# Notebook: an 85-residue minibinder against a basic, partly greasy viral site

The target was a pentapeptide repeat-containing protein from an unclassified Silviavirus, possibly only one domain of it. The binder was a small helical protein.

Target sequence: MKTITKEELHKVLEEHKLWLDSNSEEGAKADLSYTILRNANLVDADLRSANLRGAKLSQASTQNIKGLKVYSIDNIGTFNGKVTYIPSLDRVYAGCWVGSLEAFLEKGLEMNEGNNSKLEEIRDAYCFFSKRK

Starting binder sequence: GEEDEEIDEFLEEAGENEEAFDEAENIYDRAYSIYQQQGPQAAQQALGNQQDFQFFDQLYQQQQQGQLEENQVFRRFLRFLLRRR

Modelled complex:
Amino acid sequence: MKTITKEELHKVLEEHKLWLDSNSEEGAKADLSYTILRNANLVDADLRSANLRGAKLSQASTQNIKGLKVYSIDNIGTFNGKVTYIPSLDRVYAGCWVGSLEAFLEKGLEMNEGNNSKLEEIRDAYCFFSKRK
Amino acid sequence: GEEDEEIDEFLEEAGENEEAFDEAENIYDRAYSIYQQQGPQAAQQALGNQQDFQFFDQLYQQQQQGQLEENQVFRRFLRFLLRRR
């Protein structure tokens, strides 16, 4: 996993925008593969064609991002707040927790053991996210 | 520095095991949040391992003293957790 500073990320995104706007003739396509993007500000970022394989986006801001499908459901099971799924990365973000979609199901069933209503919410969310693969 | 480059190289290789990396990241984030909100004794209970707590506590104190930034605490603790796999 690589680290990136806020300034380096800003430059990567600027070069990528130039690459998109110039039909690949100027700038550089963003390669954020296997990059630690914790707490990164990606609001309004245009990441079409960017390489995000293996990127870690825990606590990153992803509102209005282009080129990355982001699905969210609020207040499911014992997760208070937004649960976010990014299919291309197979990552679910729930509070301070991160994992694959399958790990989310396992964790959710474990955390809500003995509460059938909340277990059903977890299974419904899993089903919804699974259809977005 | 040289240590930072070594950590980056290690984490780049270790990060190919995404499940292990997620697990380590979850451990770190939970411990950091609990330490910040509830103090060191609660973080020790959350980590469940005296060795893990002692190293985490050392890094957290270095951050509070301005010797490390949080990103450095994260990377060093992840290397510590992942190195023993």
């Amino acid at each position: 996993m690589k680290t990136i500073t806020k300034e380096e990320l800003h430059k990567v995104l600027e070069e990528h925008k130039l690459w998109l706007d110039s039909n690949s003739e100027e700038g550089a396509k963003a390669d954020l593969s296997y990059t630690i993007l914790r707490n990164a500000n990606l609001v309004d970022a245009d990441l079409r064609s960017a390489n995000l394989r293996g990127a870690k986006l825990s606590q990153a801001s992803t509102q209005n991002i282009k080129g990355l499908k982001v699905y969210s459901i609020d207040n499911i099971g014992t997760f208070n707040g937004k649960v976010t799924y990014i299919p291309s990365l197979d990552r679910v973000y729930a509070g301070c927790w991160v994992g694959s979609l399958e790990a989310f199901l396992e964790k959710g069933l474990e955390m809500n053991e003995g509460n059938n209503s909340k277990l059903e919410e977890i299974r419904d969310a899993y089903c919804f996210f699974s259809k977005r693969k | 520095g040289e240590e930072d480059e070594e950590i980056d190289e290690f984490l780049e290789e270790a990060g190919e095991n995404e499940e292990a990396f997620d697990e380590a990241e979850n451990i770190y984030d939970r411990a950091y949040s609990i330490y910040q909100q509830q103090g060191p004794q609660a973080a020790q209970q959350a980590l469940g391992n005296q060795q893990d707590f002692q190293f985490f506590d050392q890094l957290y104190q270095q951050q509070q003293q301005g010797q490390l930034e949080e990103n450095q605490v994260f990377r060093r603790f992840l290397r510590f957790l992942l190195r023993r796999r």

The site posed a mixed chemical problem. The target's Arg38, Lys56 and Arg91 brought positive charge, while its Met1, Ile36, Trp97 and Val98 offered nonpolar surface, and exposed backbone near Cys96 and Val98 could take hydrogen bonds. In the starting model, the binder's helix 2 faced the charged patch with Glu18, Asp22, Glu25 and Asp29. Its Leu11 and Phe21 lay against the target's Met1, and its Phe74 and Arg75, on helix 5, covered the target's Ile36. The open question was how much charge, bulk and polarity each position could use.

Every structure and every outcome here was computed, not measured: effects on binding were inferred from modelled complexes and how their interfaces were rated. Each trial was built on the reference, the best design so far, which at first was the starting design.

## Trial 1: D29N

This swap replaced the binder's Asp29, on helix 2, with asparagine. Asp29 had formed a salt bridge with the target's Arg38.

Predicted affinity for the D29N variant went up, and it became the reference. Asn29 kept hold of the target's Arg38 through a hydrogen bond, made another to the backbone of Cys96, and lay against that residue. A neutral amide probably suited a spot with both a charged side chain and polar backbone to satisfy.

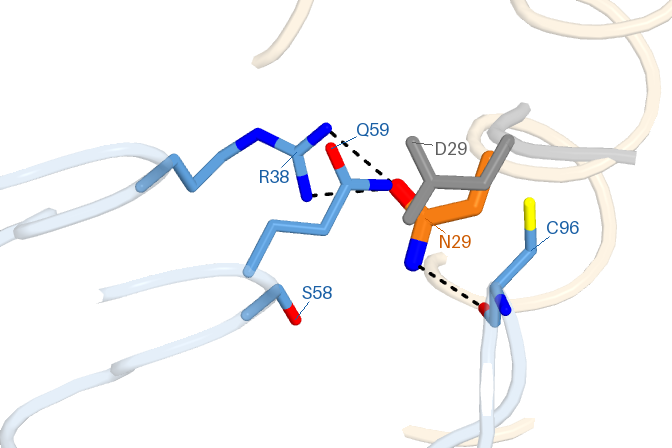
Close-up of D29N, with the old side chain in gray, the new one in orange, and the target's Arg38, Ser58, Gln59 and Cys96 in blue. Each close-up shows one of several predicted models, with close polar atoms joined by dashes; the discussion ignores those that don't recur across predictions.

## Trial 2: N29D with N71E

Two swaps were made together. N29D put the acid back at binder position 29, where Asn29 hydrogen-bonded to the target's Arg38 and the Cys96 backbone. N71E changed helix 5, where Asn71 had only light contact with the target's Thr3, Ile4, Ile36 and Arg38.

Relative to the reference, the pair made the predicted interaction with the target much weaker, so the reference stayed. Asp29 regained its salt bridge with Arg38 but lost the hydrogen bond to the Cys96 backbone, and Glu71 found no lasting contact. The lost hydrogen bond may have contributed, but the two swaps could not be separated.

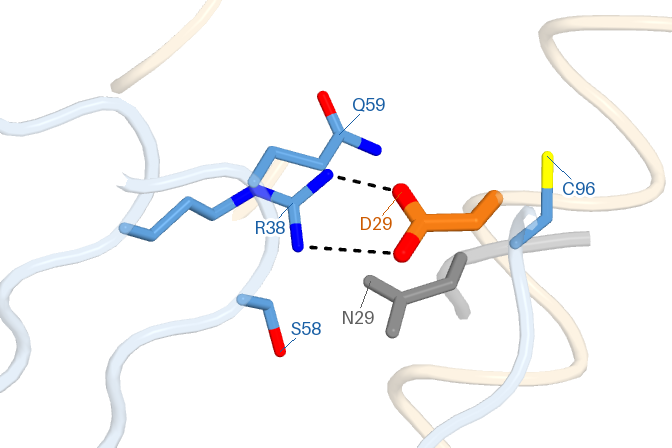
Close-up of N29D, with the target's Arg38, Ser58, Gln59 and Cys96.

## Trial 3: E70Y with N71W

Both swaps fell on the binder's helix 5. Glu70 had formed a salt bridge with the target's Arg38, and its neighbor Asn71 had brushed Thr3, Ile4, Ile36 and Arg38.

Binding to the target after E70Y and N71W was predicted to be much reduced, and the reference was kept. Neither new side chain could be placed reliably in the model, so their contacts are unknown. Two large aromatic rings side by side may have been too bulky here, and Tyr70 could not replace the lost negative charge.

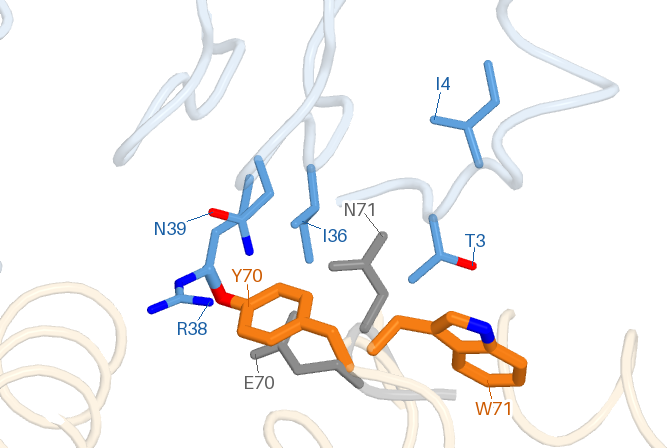
Close-up of E70Y and N71W, with the target's Thr3, Ile4, Ile36, Arg38 and Asn39.

## Trial 4: D22E

The binder's Asp22, in the middle of helix 2, had paired with the target's Arg91 and rested on Gly99. The swap kept the charge and lengthened the side chain.

D22E weakened predicted binding by a wide margin, and the reference did not change. Glu22 actually gained a salt bridge, reaching both Lys56 and Arg91 of the target, and touched Val98. Meanwhile the binder's Glu25 lost its salt bridge with the target's Arg38. The extra length may have disturbed neighboring contacts, though that seems a thin explanation for so large a drop.

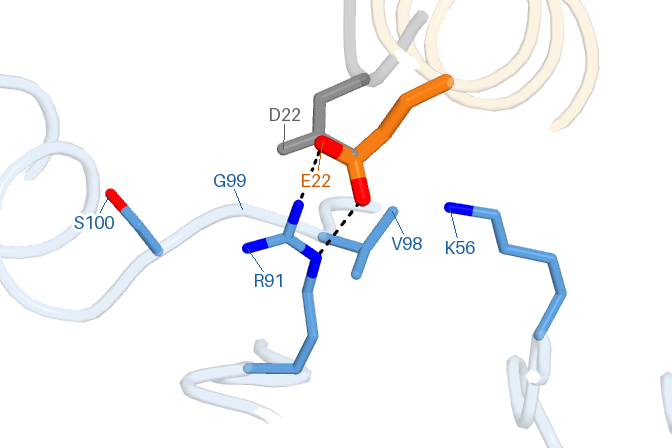
Close-up of D22E, with the target's Lys56, Arg91, Val98, Gly99 and Ser100.

## Trial 5: E25T

The binder's Glu25, one helical turn after Asp22, had formed a salt bridge with the target's Arg38, hydrogen-bonded to Ser58 and lain against Val98. Threonine is shorter and uncharged.

The consequence of E25T was roughly preserved binding, by prediction; the swap was not carried forward. Thr25 kept only the contact with the target's Val98, while the binder's Asn29 picked up a hydrogen bond to Ser58. That new bond may have offset part of the loss.

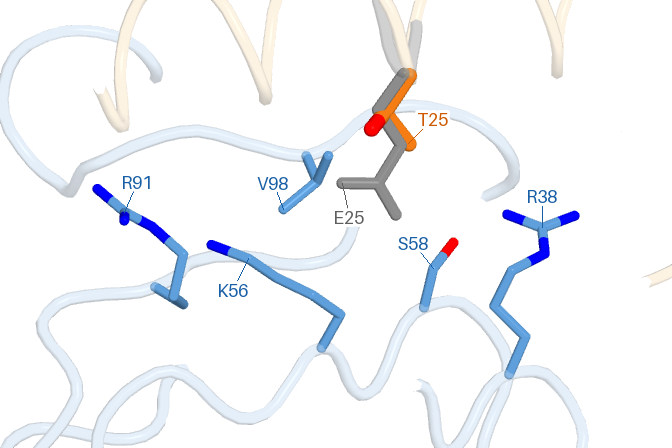
Close-up of E25T, with the target's Arg38, Lys56, Ser58, Arg91 and Val98.

## Trial 6: E25Y

The same binder position was tried with a large aromatic residue. As before, the reference's Glu25 touched the target's Arg38, Ser58 and Val98.

Predicted affinity for the E25Y variant went down sharply, and the reference held. The model gave no dependable position for Tyr25. Since threonine had been tolerated here, the loss of charge alone was an unlikely cause; the size of the ring was a likelier one.

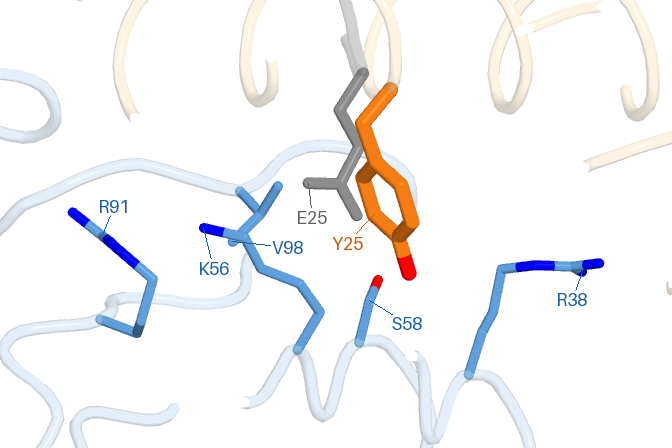
Close-up of E25Y, with the target's Arg38, Lys56, Ser58, Arg91 and Val98.

## Trial 7: D22N

This swap removed the charge from the binder's Asp22 while nearly keeping its size. Asp22 had bridged to the target's Arg91 and rested on Gly99.

Relative to the reference, D22N made the modelled interaction neither clearly stronger nor clearly weaker, and it was not adopted. Asn22 kept its contact with the target's Gly99 but lost the salt bridge. The binder's Glu25 now paired with Arg91, and its Glu12 reached Tyr34, while its Arg75 let go of Thr3. Another acid nearby probably made up for the missing charge.

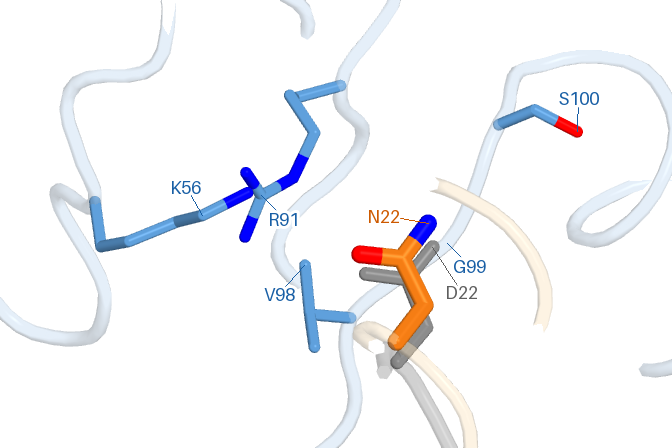
Close-up of D22N, with the target's Lys56, Arg91, Val98, Gly99 and Ser100.

## Trial 8: F21M

The binder's Phe21, on helix 2, had lain against the target's Met1 and Lys56. Methionine is also nonpolar, but slimmer and more flexible.

Binding to the target after F21M was predicted, tentatively, to be improved, and the variant became the new reference. Met21 touched the same two target residues. Around it, the binder's Glu12 reached Tyr34, Glu25 formed a salt bridge with Lys56, and Phe74 also met Lys56; Arg75 lost its contact with Thr3. A flexible side chain may have let the surroundings settle more favorably.

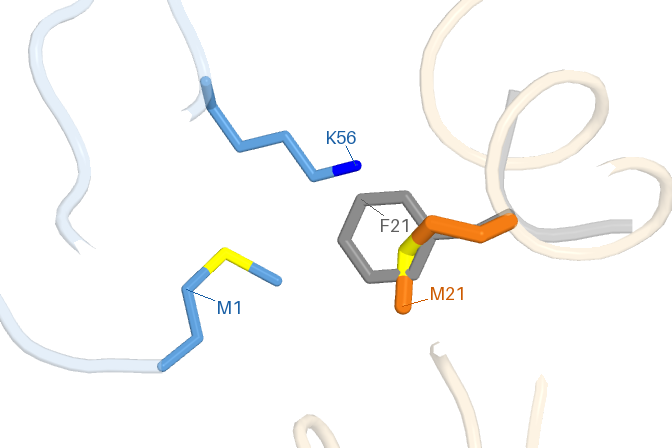
Close-up of F21M, with the target's Met1 and Lys56.

## Trial 9: M21Y with F74W

Two swaps brought in larger aromatics. The binder's Met21 had covered the target's Met1 and Lys56, and its Phe74, on helix 5, had covered Ile36, Arg38 and Lys56.

Together, M21Y and F74W strongly weakened predicted binding, and the reference remained. Tyr21 touched only the target's Lys56, and Trp74 only Ile36 and Arg38. The binder's Asp8 and Leu11 also lost contacts with Met1, including the backbone hydrogen bond from Asp8. Added bulk may have disturbed the packing around Met1, but neither swap could be singled out.

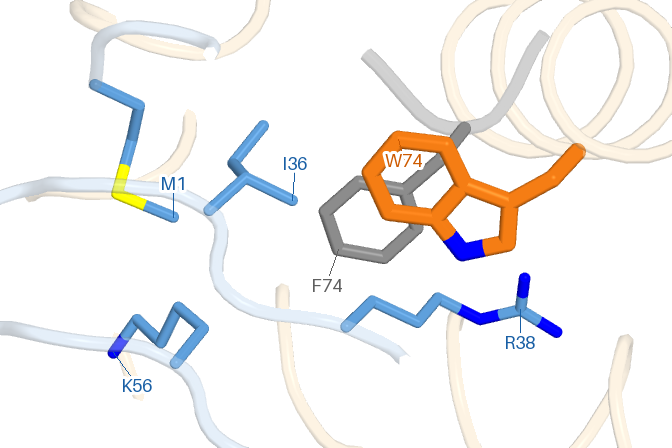
Close-up of F74W, with the target's Met1, Ile36, Arg38 and Lys56.

## Trial 10: E70K with N71S

The helix 5 pair was changed again. The binder's Glu70 had held the target's Arg38 in a salt bridge, and Asn71 had lain against Ile36.

The consequence of E70K with N71S was much weakened binding, as computed, so nothing was carried forward. Lys70 made only slight contact with the target's Asn39, and Ser71 grazed Thr3 and Ile36. Placing a positive charge near Arg38 probably hurt, though the smaller Ser71 may have added to the loss.

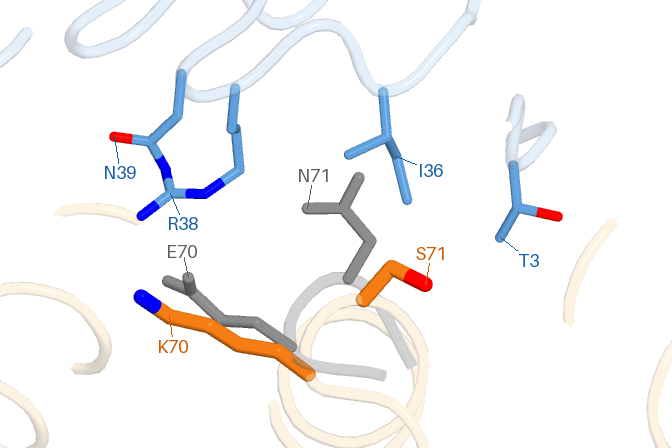
Close-up of N71S and E70K, with the target's Thr3, Ile36, Arg38 and Asn39.

## Trial 11: E18W with N26Y

Both swaps put aromatics on the binder's helix 2. Glu18 had made only faint contact with the target's Arg91. Asn26 had rested on Trp97 and Val98 and hydrogen-bonded to the backbone of Val98.

Predicted affinity for the E18W, N26Y variant went down by a large margin, and the reference was retained. Neither new side chain had a trustworthy position. Asn26 had more contacts to lose than Glu18, but the trial did not show which swap mattered more.

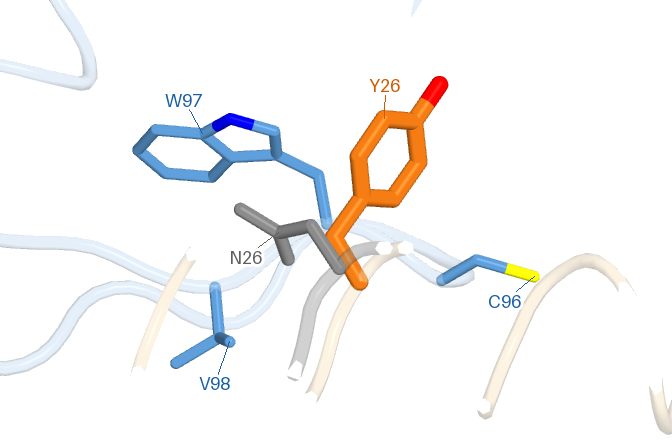
Close-up of N26Y, with the target's Cys96, Trp97 and Val98.

## Trial 12: Q72D

The binder's Gln72, on helix 5, had rested on the target's Thr3. Aspartate is shorter and negatively charged.

Relative to the reference, Q72D left the predicted interaction about as strong as before, and it was not adopted. Asp72 only grazed Thr3. This contact probably contributed little.

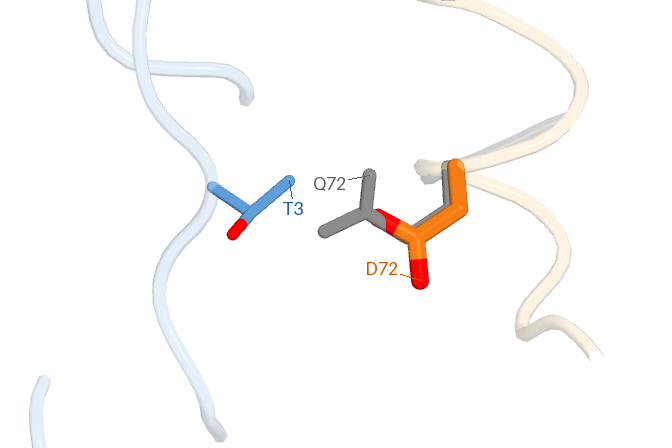
Close-up of Q72D, with the target's Thr3.

## Trial 13: R75S

The binder's Arg75, near the end of helix 5, had lain along the target's Ile36. Serine is far smaller and carries no charge.

Binding to the target after R75S was predicted to be reduced, and the reference stood. Ser75 barely reached Thr3 and Ile36, and two contacts elsewhere disappeared: the binder's Glu12 with Tyr34, and its Met21 with Met1. The short side chain probably left Ile36 less covered.

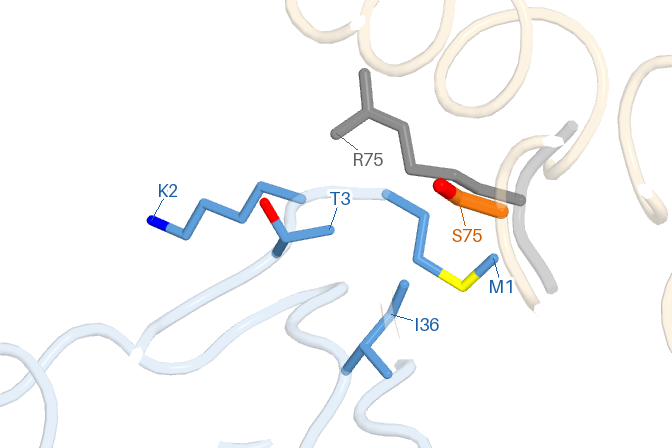
Close-up of R75S, with the target's Met1, Lys2, Thr3 and Ile36.

## Trial 14: D8E with N71E

The binder's Asp8, on helix 1, had made a backbone-to-backbone hydrogen bond with the target's Met1 and lain against Met1 and Lys2. Asn71 had covered Ile36. Both became glutamate.

D8E with N71E weakened predicted binding, and the reference was unchanged. Glu8 kept the backbone hydrogen bond and the contact with Lys2 but no longer covered Met1. Glu71 still touched Ile36, and the binder's Arg75 regained Thr3. These modest changes did not clearly explain the loss or divide it between the swaps.

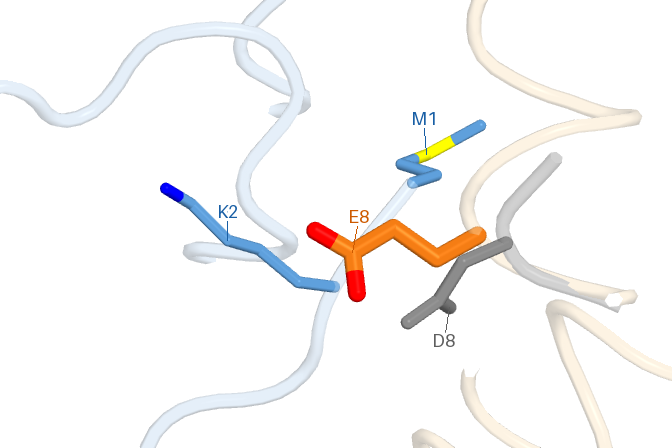
Close-up of D8E, with the target's Met1 and Lys2.

## Trial 15: G15A with Q72N

The binder's Gly15, at the end of helix 1, had no lasting contact with the target. Gln72 had rested on Thr3. The swaps added a methyl group at one position and shortened an amide side chain at the other.

The consequence of G15A with Q72N was strengthened binding, by prediction, and both swaps entered the reference. Ala15 now touched the target's Tyr34, Asn72 only grazed Thr3, and the binder's Arg75 regained Thr3. The small nonpolar contact at Tyr34 may have helped, but neither swap was tested alone.

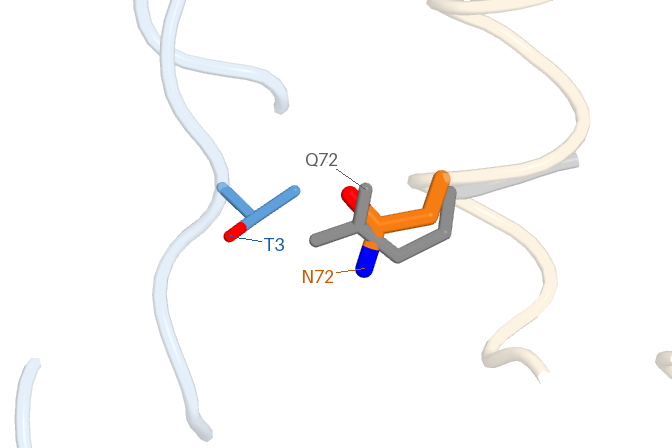
Close-up of Q72N, with the target's Thr3.

## Trial 16: D22L

The binder's Asp22 was revisited with a nonpolar side chain. In the reference it formed a salt bridge with the target's Arg91.

Predicted affinity for the D22L variant stayed about the same, and the swap was not kept. Leu22 lay against the target's Arg91, Val98 and Gly99, while the binder's Glu18 took up a salt bridge with Arg91. Nonpolar contact and a neighboring acid probably compensated for the lost charge.

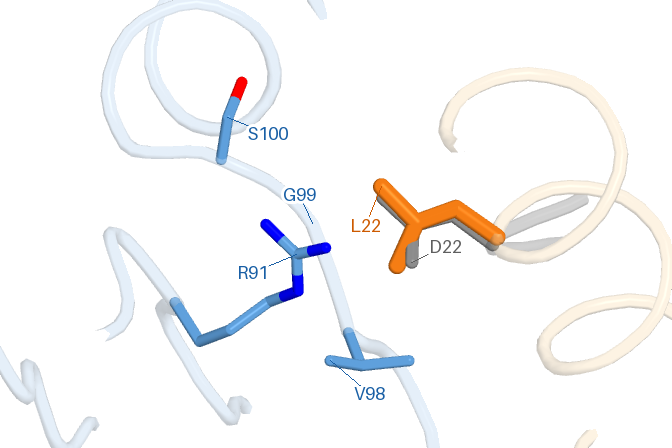
Close-up of D22L, with the target's Arg91, Val98, Gly99 and Ser100.

## Trial 17: L11Y

The binder's Leu11, on helix 1, had lain against the target's Met1. Tyrosine is larger and has a polar hydroxyl.

Relative to the reference, L11Y made the modelled interaction with the target weaker, so Leu11 stayed. Tyr11 still touched Met1, and the binder's Phe74 now did too. However, Asp8 lost both its backbone hydrogen bond and its packing with Met1, and Glu12 lost Tyr34. The larger side chain probably crowded its neighbors.

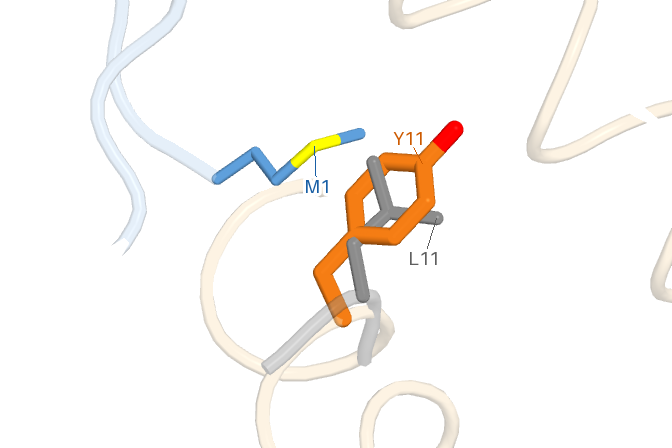
Close-up of L11Y, with the target's Met1.

## Trial 18: E16M with D22E

The binder's Glu16 had made only marginal contact with the target's Arg53, and Asp22 had formed a salt bridge with Arg91. The swaps made position 16 nonpolar and lengthened the acid at 22.

Binding to the target after E16M and D22E was predicted to be greatly reduced, and the reference survived. Met16 still barely met Arg53. Glu22 kept the salt bridge, touched Gly99 and hydrogen-bonded to the backbone of Ser100. These added contacts did not explain the drop, though D22E had also fared badly alone in trial 4.

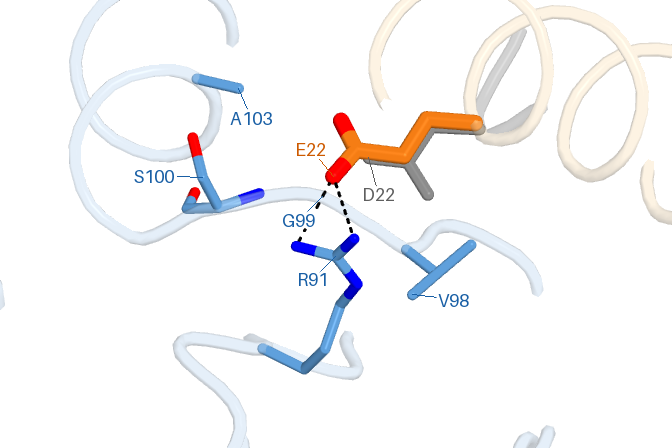
Close-up of D22E, with the target's Arg91, Val98, Gly99, Ser100 and Ala103.

## The final design

The best design overall was the one from trial 15, carrying D29N, F21M, G15A and Q72N. Its predicted binding was far better than that of the starting design.

Final binder sequence: GEEDEEIDEFLEEAAENEEAMDEAENIYNRAYSIYQQQGPQAAQQALGNQQDFQFFDQLYQQQQQGQLEENNVFRRFLRFLLRRR

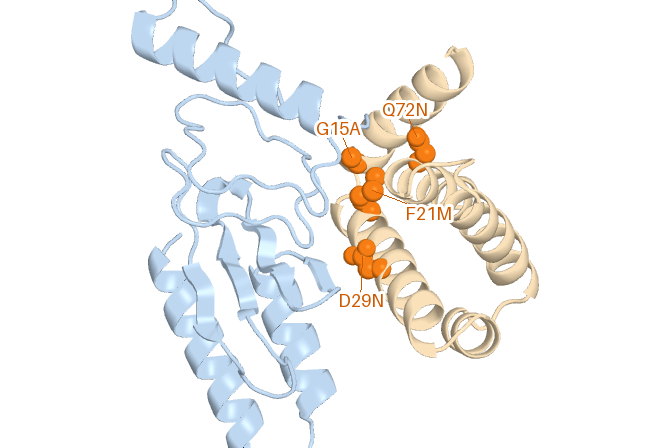
The whole final complex, with the target in pale blue, the binder in pale orange, and the side chains that differ from the start as orange spheres.

## What this target wants from a binder

The predictions favored a slim nonpolar cluster over the target's Met1. Leucine at binder position 11 did better than tyrosine, and methionine at 21 did better than phenylalanine. Tyrosine at 21 was tried only alongside F74W, so its own effect remains unknown. On helix 5, a long side chain at 75 was favored over serine for covering Ile36, and Phe74 remained a broad contact with Ile36, Arg38 and Lys56.

Along helix 2, polar side chains that could reach backbone looked valuable. Asparagine at 29 was favored over aspartate, bonding to both Arg38 and the Cys96 backbone. Asn26 did a similar job at Val98, though its only replacement was tested together with E18W.

The target's positive patch welcomed acids, but not every charge was essential. Position 22 accepted aspartate, asparagine or leucine with similar predicted binding, yet glutamate fared much worse alone and again alongside E16M. Position 25 tolerated threonine but not tyrosine. Glu70 paired with Arg38 in earlier references, though not among the final design's main contacts. Replacing it with tyrosine or lysine coincided with large losses, always with a change at 71, so keeping the acid is a cautious choice, not a proven need.

The main things to avoid, on these predictions, were bulky aromatics pushed into the helix 2 contact face, a longer acid at 22, and a short side chain at 75. Position 72 appeared forgiving, and a small alanine at 15 is worth keeping, although its benefit was never separated from that of Q72N.